User: My target is a DUF2007 domain-containing protein from Verrucomicrobiota: MQEVYRHHDSSSIGLIDGILRESGIPTLVKNWTGGNITEIPIPSLYPSIHVLEDAQADEAKRIIEEYLHQDTKELPEWTCPNCHNTVDGYLSECWSCQTER
My starting design is this nanobody: QVQLQESGGGSVQPGGSLTLSCAASGYTSSIYMSGWFRQAPGKENEGVAAIYGSYGRTTYADSVKGRFTISRDNAKDTVYLRMNSLKPEDTAIYYCASHDGIFHPGGRFDYWGQGTQVTVSS

This is the structural model for those sequences.
């Protein structure tokens, strides 16, 4: 059993869990209620998705990545207004200084 | 938690080459993005290179494009920075960084290594 996704937002966990299971990848979700219980982020308490078969972990990660980035994968490059680095359209914040697009 | 350890730093003549390694341990299956940062004496920390996504997309600071190459070996949970044509201005402590989670659209890094010194001098 291997963790493939963790997020404080339990709605995002439910959607991604559903996509994996519909793709034929059996999963277990841990800490369903942990993500929004406190105002202080505690990542060890975040809801997390685990694939039951370790051999499916790489496929599961590809499915998750494609789902999360379906709207951004063809966006043009942009220039960070703060540090002036060229940023891939795939990213909504600068990789170097975290300035938002 | 993810733990990162850099290696491969050292001293080299201008025009020389070094390869840095960053070995990750812990919950590495959640790592989406890894990067290299550097801090020269008296300067702010700056991004050097990043690798992200399941297919290993890369990005570089303009100052290192064409000279540095970031790469990743998922079987070893290791990220590399191959540095060629080194210049005195590349002298810095180099830090490996990664973020926890499959997707962080902002490229934020949650985990940092302790750093490895690179010195380029004649």
């Amino acid at each position: 059993m291997q963790e493939v996704y963790r997020h404080h937002d339990s709605s995002s966990i439910g959607l991604i869990d559903g996509i994996l299971r519909e793709s034929g990848i059996p999963t277990l979700v841990k800490n369903w209620t942990g993500g929004n219980i406190t105002e202080i982020p505690i990542p060890s308490l975040y809801p997390s998705i685990h694939v039951l078969e370790d051999a499916q972990a790489d496929e599961a990660k590809r499915i998750i990545e494609e789902y999360l980035h379906q709207d951004t994968k063809e966006l043009p490059e942009w220039t960070c207004p703060n540090c002036h680095n060229t940023v891939d359209g795939y990213l909504s914040e600068c990789w170097s200084c975290q300035t938002e697009r | 938690q993810v733990q990162l350890q850099e290696s491969g730093g050292g001293s080299v003549q201008p025009g020389g080459s070094l390869t840095l390694s960053c070995a990750a341990s812990g919950y590495t299956s959640s790592i989406y993005m890894s990067g290299w940062f550097r801090q020269a004496p008296g300067k702010e920390n700056e991004g050097v290179a990043a690798i992200y996504g399941s297919y290993g997309r890369t990005t570089y600071a303009d100052s290192v494009k064409g000279r540095f190459t970031i790469s990743r070996d998922n079987a070893k949970d290791t990220v590399y920075l191959r540095m060629n044509s080194l210049k005195p201005e590349d002298t810095a402590i180099y830090y490996c960084a990664s973020h926890d989670g499959i997707f962080h659209p902002g490229g934020r890094f949650d985990y940092w290594g302790q750093g490895t010194q690179v010195t380029v001098s004649s």
How does it sit on the target?

Expert: All structures and binding effects described here come from computational prediction, not laboratory measurement. Numbering runs sequentially along each chain, without an antibody scheme.

In the binder's CDR3, I102 rests against target V4, Y5, K61 and I64, while the P105 backbone hydrogen-bonds to target S92. In CDR2, Y52 and R57 engage target D88 and Y90, and S54 bonds to target E65. Binder M33, A50 and T59 gather around target W95, and S29 in CDR1 reaches the backbone of target E3.

User: How do the binder substitutions Y32->N/P105->K/G106->K affect the thermodynamic favourability of binding?

Expert: It is predicted to be essentially unaffected, so the starting design remains the current lead. K105 keeps the backbone bonds to target S92 and adds a salt bridge to D71 and contact with T72 and Y90. Binder K106 and R108 engage target E93, while N32 stays marginal. These extra contacts bring no clear net gain.

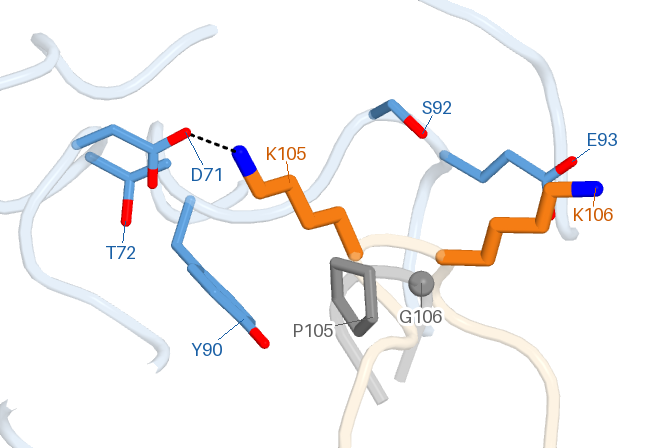
P105->K/G106->K near target D71, S92 and E93, with old side chains gray, new ones orange and target residues blue. Each close-up shows one of several predicted models, with close polar atoms joined by dashes; the discussion ignores those that don't recur across predictions.

User: Would Y52->R/G53->L/Y55->H be preferred over the current lead?

Expert: No, the lead is predicted to bind better. The mutant cannot be placed reliably. Y52 offers target D88 a hydrogen bond and Y90 and L91 a ring to lean on, so losing it may matter, though the other substitutions could equally be responsible.

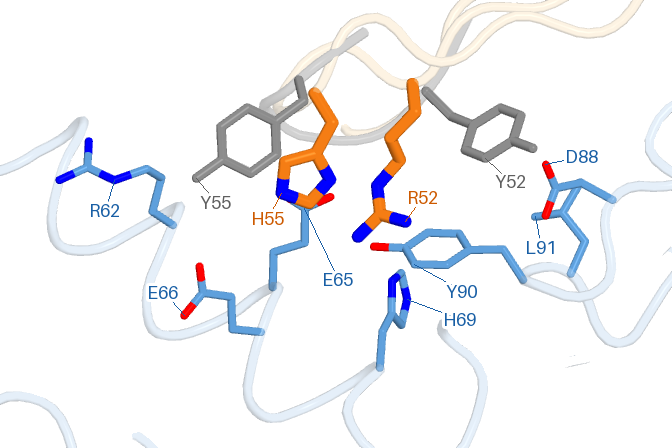
Y52->R/Y55->H overlaid on the lead's pose, near target R62, E66, D88 and Y90.

User: Is binding stronger or weaker with Y32->T/G53->R/G107->R?

Expert: Weaker, by prediction, and no dependable pose emerges. In the lead, Y32 and G53 graze target E65, and G107 grazes target Q98. Arginines may demand room or backbone shapes unavailable at these glycine positions.

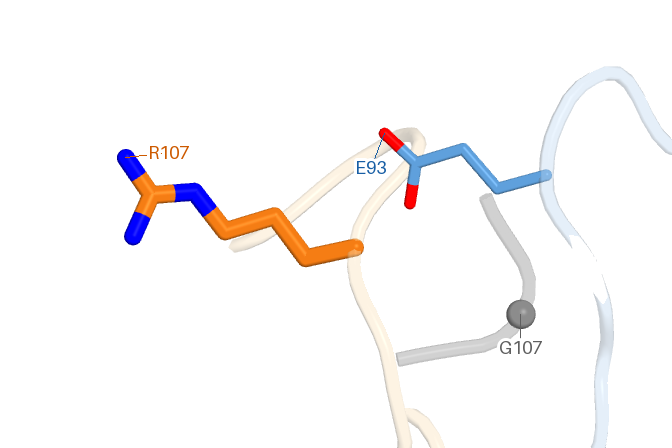
G107->R overlaid on the lead's pose, beside target E93.

User: What does Y27->N/Y52->M/P105->D do to the favourability of binding?

Expert: It stays about level in the prediction, and the lead stands. M52 still touches target D88 and L91 but lacks tyrosine's hydrogen bond, while D105 adds one to target S92. Position 27 stays out of contact. Binder F109 gains packing against target W95 as binder T59 loses its bond there, so gains and losses may cancel.

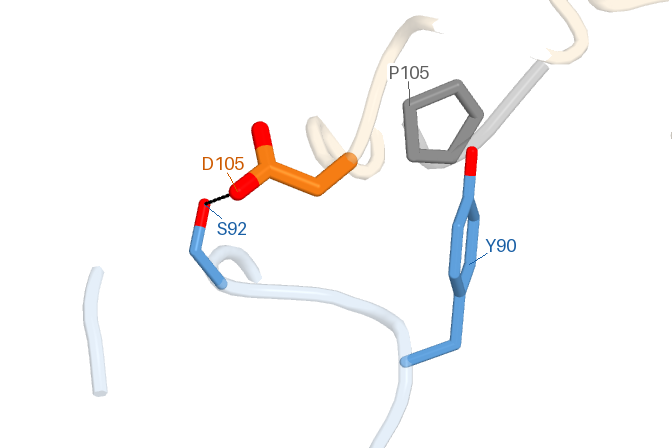
P105->D with target Y90 and S92.

User: Would Y32->S/I102->W/P105->T engage the target better than the lead?

Expert: No, neither is predicted to bind better, so the lead is kept. W102 retains target Y5 but exchanges V4, K61 and I64 for E65 and L68. T105 bonds to target S92 without the earlier backbone pairing, and S32 makes no lasting contact. The large ring seems merely to relocate the packing.

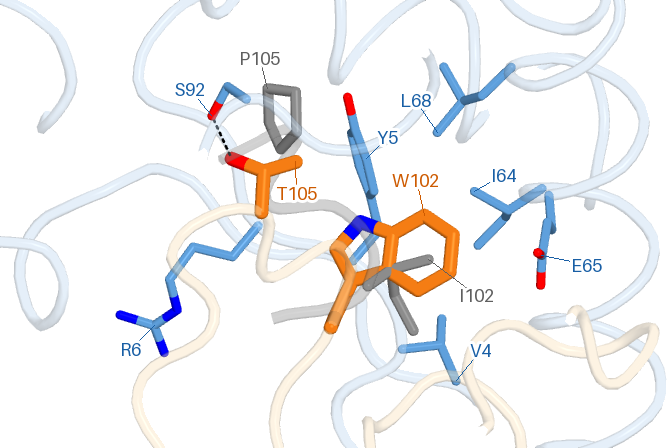
I102->W/P105->T among target Y5, E65, L68 and S92.

User: Stronger or weaker for S29->K/G53->H/G107->W?

Expert: Predicted binding is weaker. The mutant has no trustworthy pose, so its contacts are unknown. Each substitution puts bulk in place of a small residue, including the serine that bonds to target E3, which makes crowding plausible.

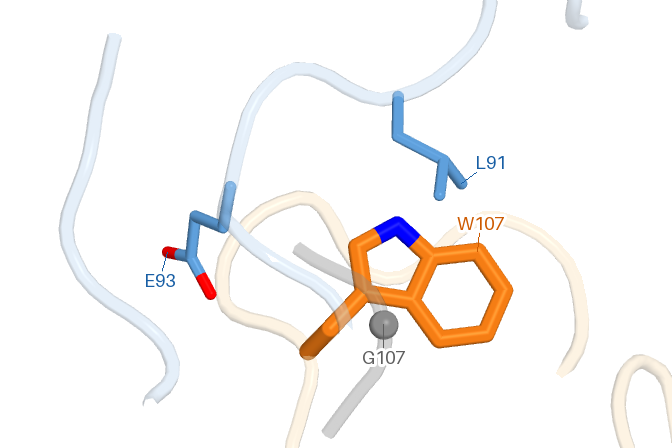
G107->W overlaid on the lead's pose, near target L91 and E93.

User: How does G53->H alone affect the favourability of binding?

Expert: It goes down in the prediction. This substitution is enough to leave the pose uncertain, although G53 only brushes target E65. Leucine and arginine here also accompany uncertain poses, suggesting that CDR2 needs glycine's small size or backbone freedom.

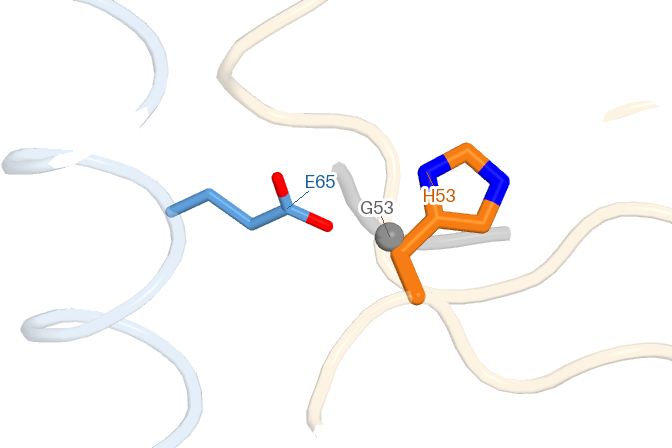
G53->H beside target E65.

User: Would G101->T be preferred over the lead?

Expert: Yes, it is predicted to bind better and becomes the current lead. Where glycine has no stable contact, T101 lies against target strand residues E3, V4 and Y5. Threonine's branched side chain favours an extended backbone, which may suit lying along a strand. CDR1 also gains hydrogen bonds, from T28 to target Q2 and from the S30 backbone to target D58 and K61.

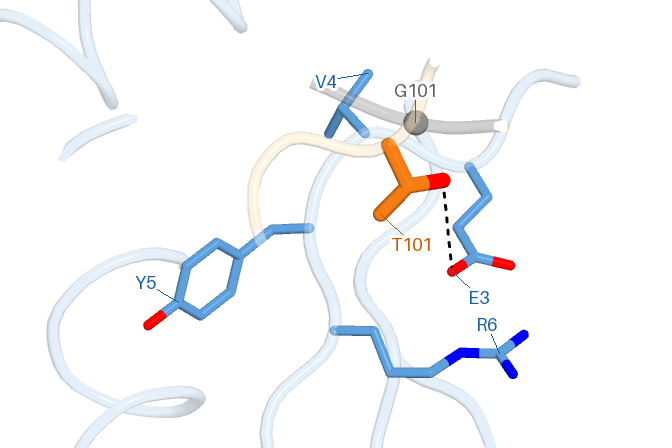
G101->T against target E3, V4 and Y5, with the old binder overlaid on the new pose.

User: Which word fits binding with T28->S, stronger or weaker?

Expert: Weaker, according to the prediction, so T28 stays. Both residues hydrogen-bond to target Q2, and the contacts do not explain the difference.

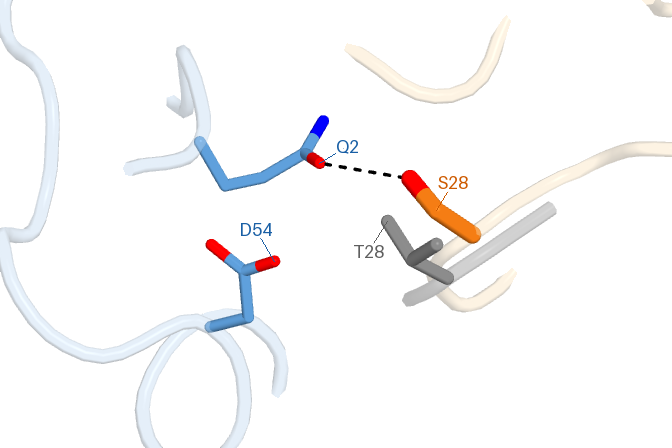
T28->S near target Q2 and D54.

User: How does binding favourability respond to D100->N/P105->G/R108->Y?

Expert: It is predicted to rise, making this the current lead. G105 replaces proline's packing against target H7 and E93 with a backbone bond to E93. N100 keeps the backbone bond to target K61 but drops the bond to Q2, and Y108 keeps target P43 but drops Q98. Added flexibility may help the loop settle, though no substitution can be credited alone.

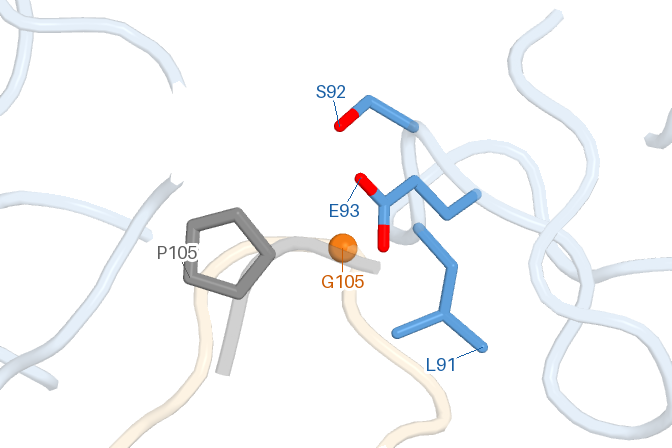
P105->G near target L91, S92 and E93, with the old binder overlaid on the new pose.

User: Is S29->A/H104->N/Y108->F preferable to that lead?

Expert: No, the lead is expected to bind better. A29 lacks the hydroxyl that bonds to target Q2 and K61. N104 keeps target H7 and L68 and adds a backbone bond to S92, but gives up histidine's packing against Y5. F108 still meets target P43, so positions 29 and 104 are likelier causes.

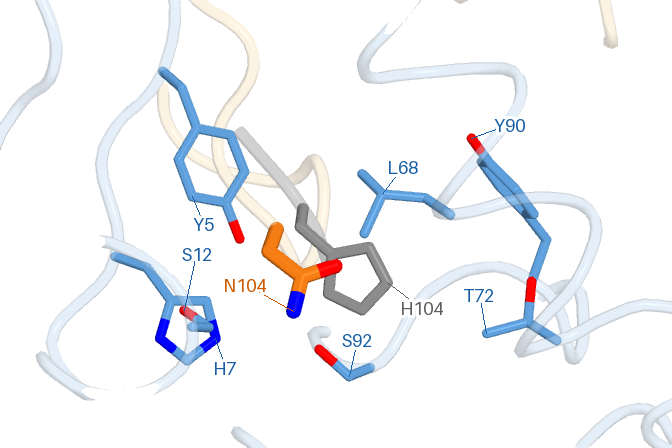
H104->N among target Y5, H7, L68 and S92.

User: Does S54->V/G106->R/G107->I make binding stronger or weaker?

Expert: Stronger in the prediction, and it becomes the current lead. V54 keeps the backbone bond to target E65 and trades serine's side-chain bond for packing. R106 turns a glancing contact with target E93 into a salt bridge. I107 exchanges a backbone bond to target Q98 for hydrophobic contact with L91 and W95.

Elsewhere, binder F103 gains target P43 and binder H104 bonds to target Y5, while some contacts lapse, including that of binder T101 with Y5. Charge pairing and nonpolar burial plausibly outweigh the losses, but their shares are unresolved.

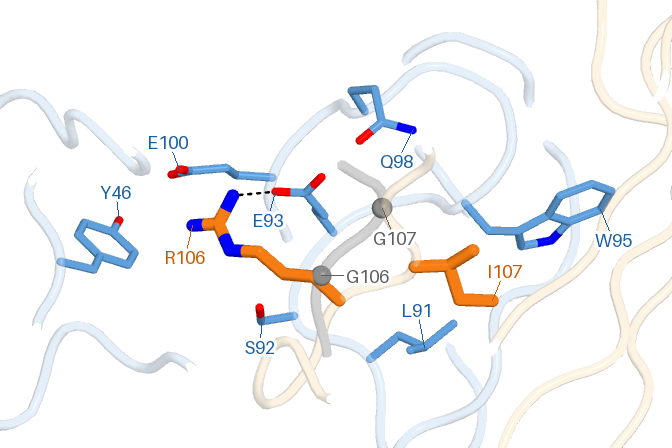
G106->R/G107->I with target L91, E93 and W95.

User: What happens to binding favourability with M33->R/H104->G/I107->A?

Expert: The computed favourability falls. G104 preserves backbone pairing with target R6 but has no side chain for Y5, H7 and L68. A107 keeps target W95 and gains a backbone bond to E93, yet loses L91. R33 hardly reaches the target. Reduced packing is a reasonable explanation.

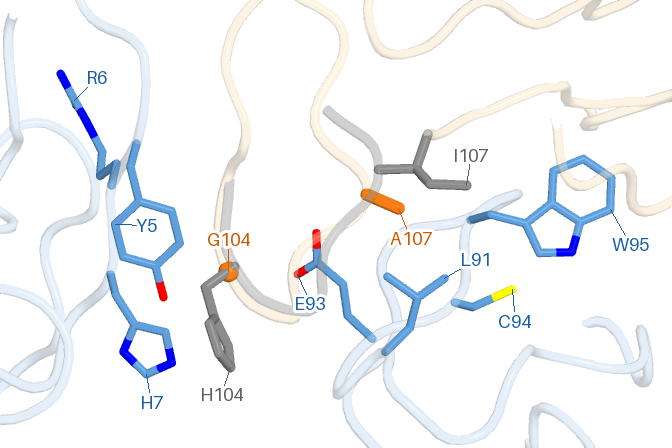
H104->G/I107->A near target Y5, H7, L91 and W95.

User: Would S29->G/Y52->I/I107->V be favoured over the lead?

Expert: No, predicted binding is better for the lead. G29 gives up hydrogen bonds to target Q2 and K61, I52 the bond to target D88, and binder T59 its bond to target W95. V107 still covers target L91 and W95, so the missing polar contacts look more important.

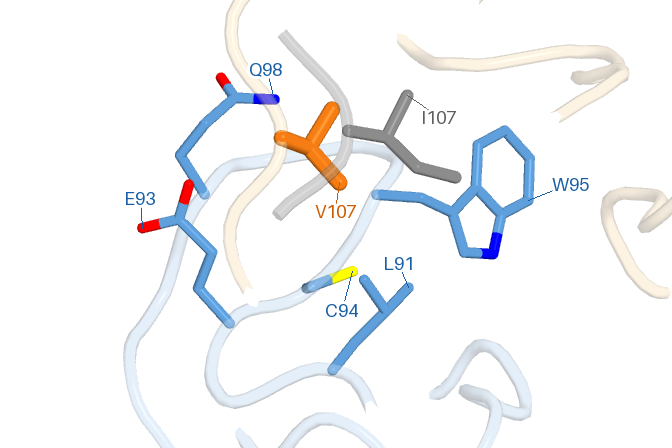
I107->V beside target L91, E93 and W95.

User: Stronger or weaker with S30->R/Y52->S/T101->I?

Expert: Far weaker, by prediction, with no reliable placement. In the lead, S30 bonds to target D58 and K61, Y52 bonds to target D88, and T101 meets target E3 and V4. Disturbing every CDR together may be too much, but the cause is not isolated.

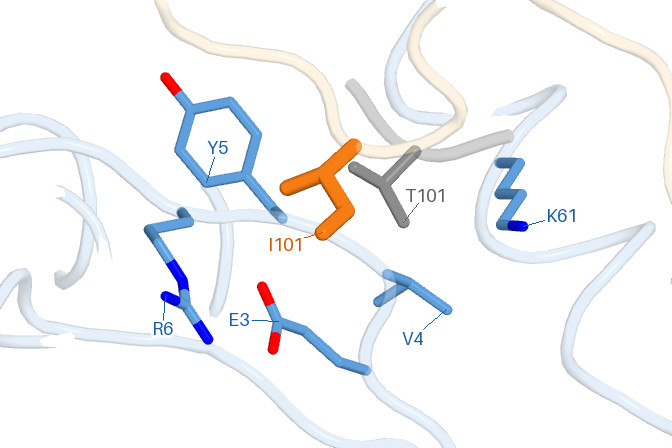
T101->I near target E3, V4, Y5 and K61.

User: How is binding favourability affected by S29->G/T101->V/G105->Y?

Expert: It drops in the model. Y105 keeps the bonds to target S92 and adds L68, T72 and Y90, while V101 touches target E3 and Y5 instead of E3 and V4. However, binder positions 28 and 29 lose their hydrogen bonds, and binder H104 loses target L68. The new tyrosine apparently cannot compensate.

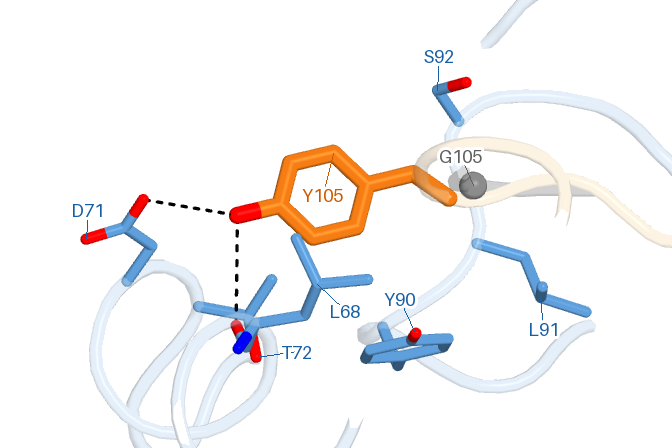
G105->Y among target L68, T72, Y90 and S92.

User: Would N100->S/G105->P/Y108->I be chosen over the lead?

Expert: No, the lead is predicted to bind far better. The pose shifts and none of the new residues holds a contact. Backbone bonds to target K61 and S92 disappear, as do CDR1 bonds to Q2 and D58. Earlier leads accommodate P105, so any penalty from its rigidity presumably depends on the surrounding loop.

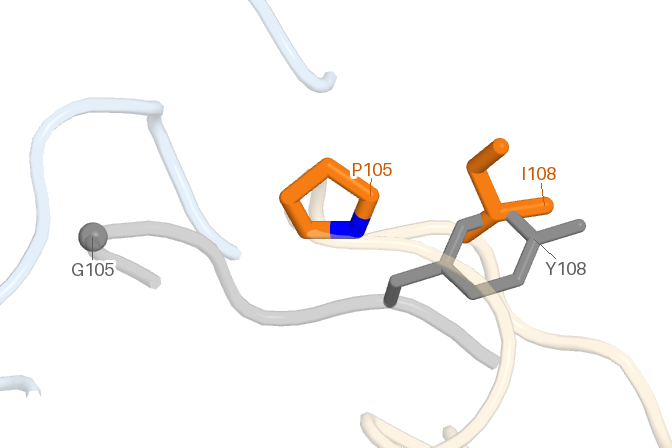
G105->P/Y108->I with the old binder overlaid on the new pose and no target residue near enough to draw.

User: Is S29->I/G53->E/T59->R a stronger or weaker binder?

Expert: Much weaker in the prediction, without a credible pose. It replaces the serine that bonds to target Q2 and K61 and the threonine that holds target W95. E53 might also repel target E65, although the results with other side chains here point more generally to losing glycine.

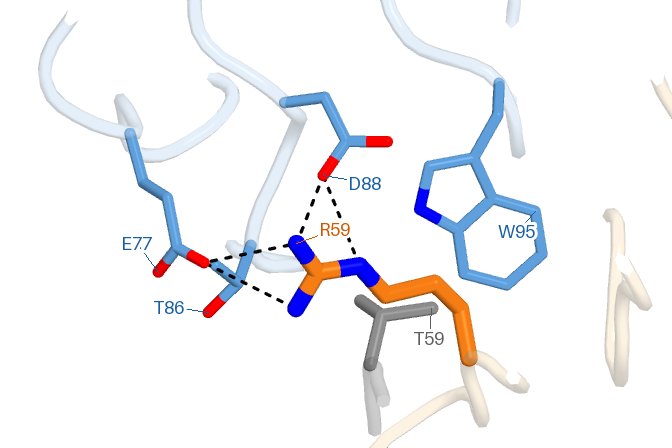
T59->R near target T86, D88 and W95.

User: How does V54->T/H104->E/Y108->A change the favourability of binding?

Expert: It is predicted to decrease. T54 loses valine's packing and backbone bond with target E65, though binder Y32 gains contact there. E104 keeps histidine's target partners, and position 108 has no persistent contact either way. Position 54 is a plausible but unproven cause.

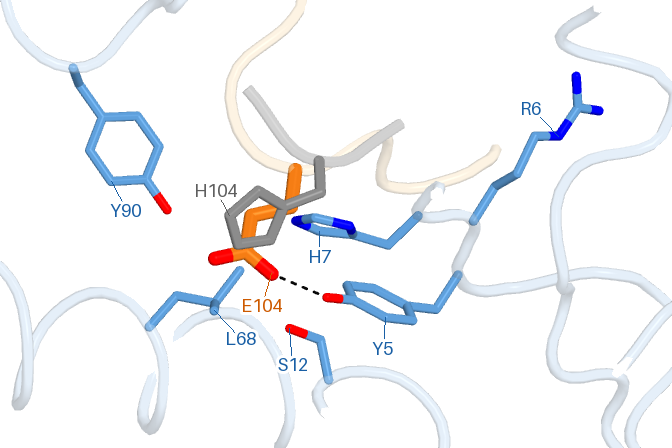
H104->E among target Y5, R6, H7 and L68.

User: Which design is best overall?

Expert: The lead carrying S54->V/D100->N/G101->T/P105->G/G106->R/G107->I/R108->Y is predicted to bind far better than the start, with moderate confidence in its modelled interface.

Its sequence is: QVQLQESGGGSVQPGGSLTLSCAASGYTSSIYMSGWFRQAPGKENEGVAAIYGVYGRTTYADSVKGRFTISRDNAKDTVYLRMNSLKPEDTAIYYCASHNTIFHGRIYFDYWGQGTQVTVSS

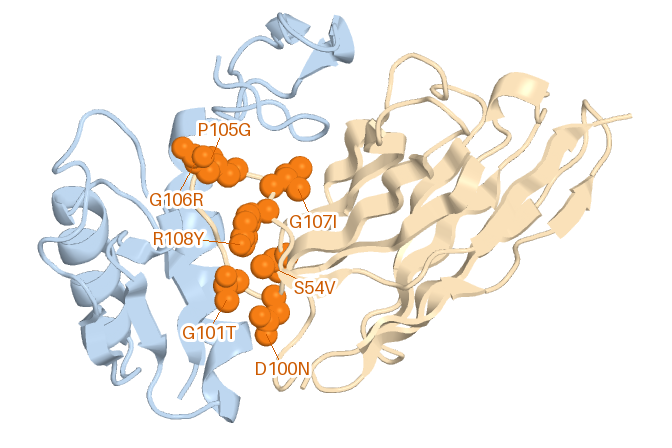
The whole final complex, with the target pale blue, the binder pale orange and side chains that differ from the start as orange spheres.

User: What does this target want from a binder?

Expert: The predictions favour a CDR3 running along the target strand from E3 to R6. Threonine at binder position 101 is the only individually demonstrated predicted gain. Beside it, hydrophobic I102 and the rings of F103 and H104 supply packing, with I102 and H104 also pairing through their backbones.

On the target's loop, they favour backbone bonding from binder position 105 to S92, a positive side chain at 106 for E93, and an aliphatic one at 107 for L91 and W95, though these occur in combination. Small hydroxyl residues at binder positions 28 to 30 suit target Q2, D58 and K61. In CDR2, Y52, V54 and T59 hold target D88, E65 and W95 respectively.

The predictions argue against replacing binder G53 or shortening T28 to serine and, less directly, against removing the S29 hydroxyl or H104 ring. Larger side chains at 105 can add contacts, but none of those mutants improves predicted binding.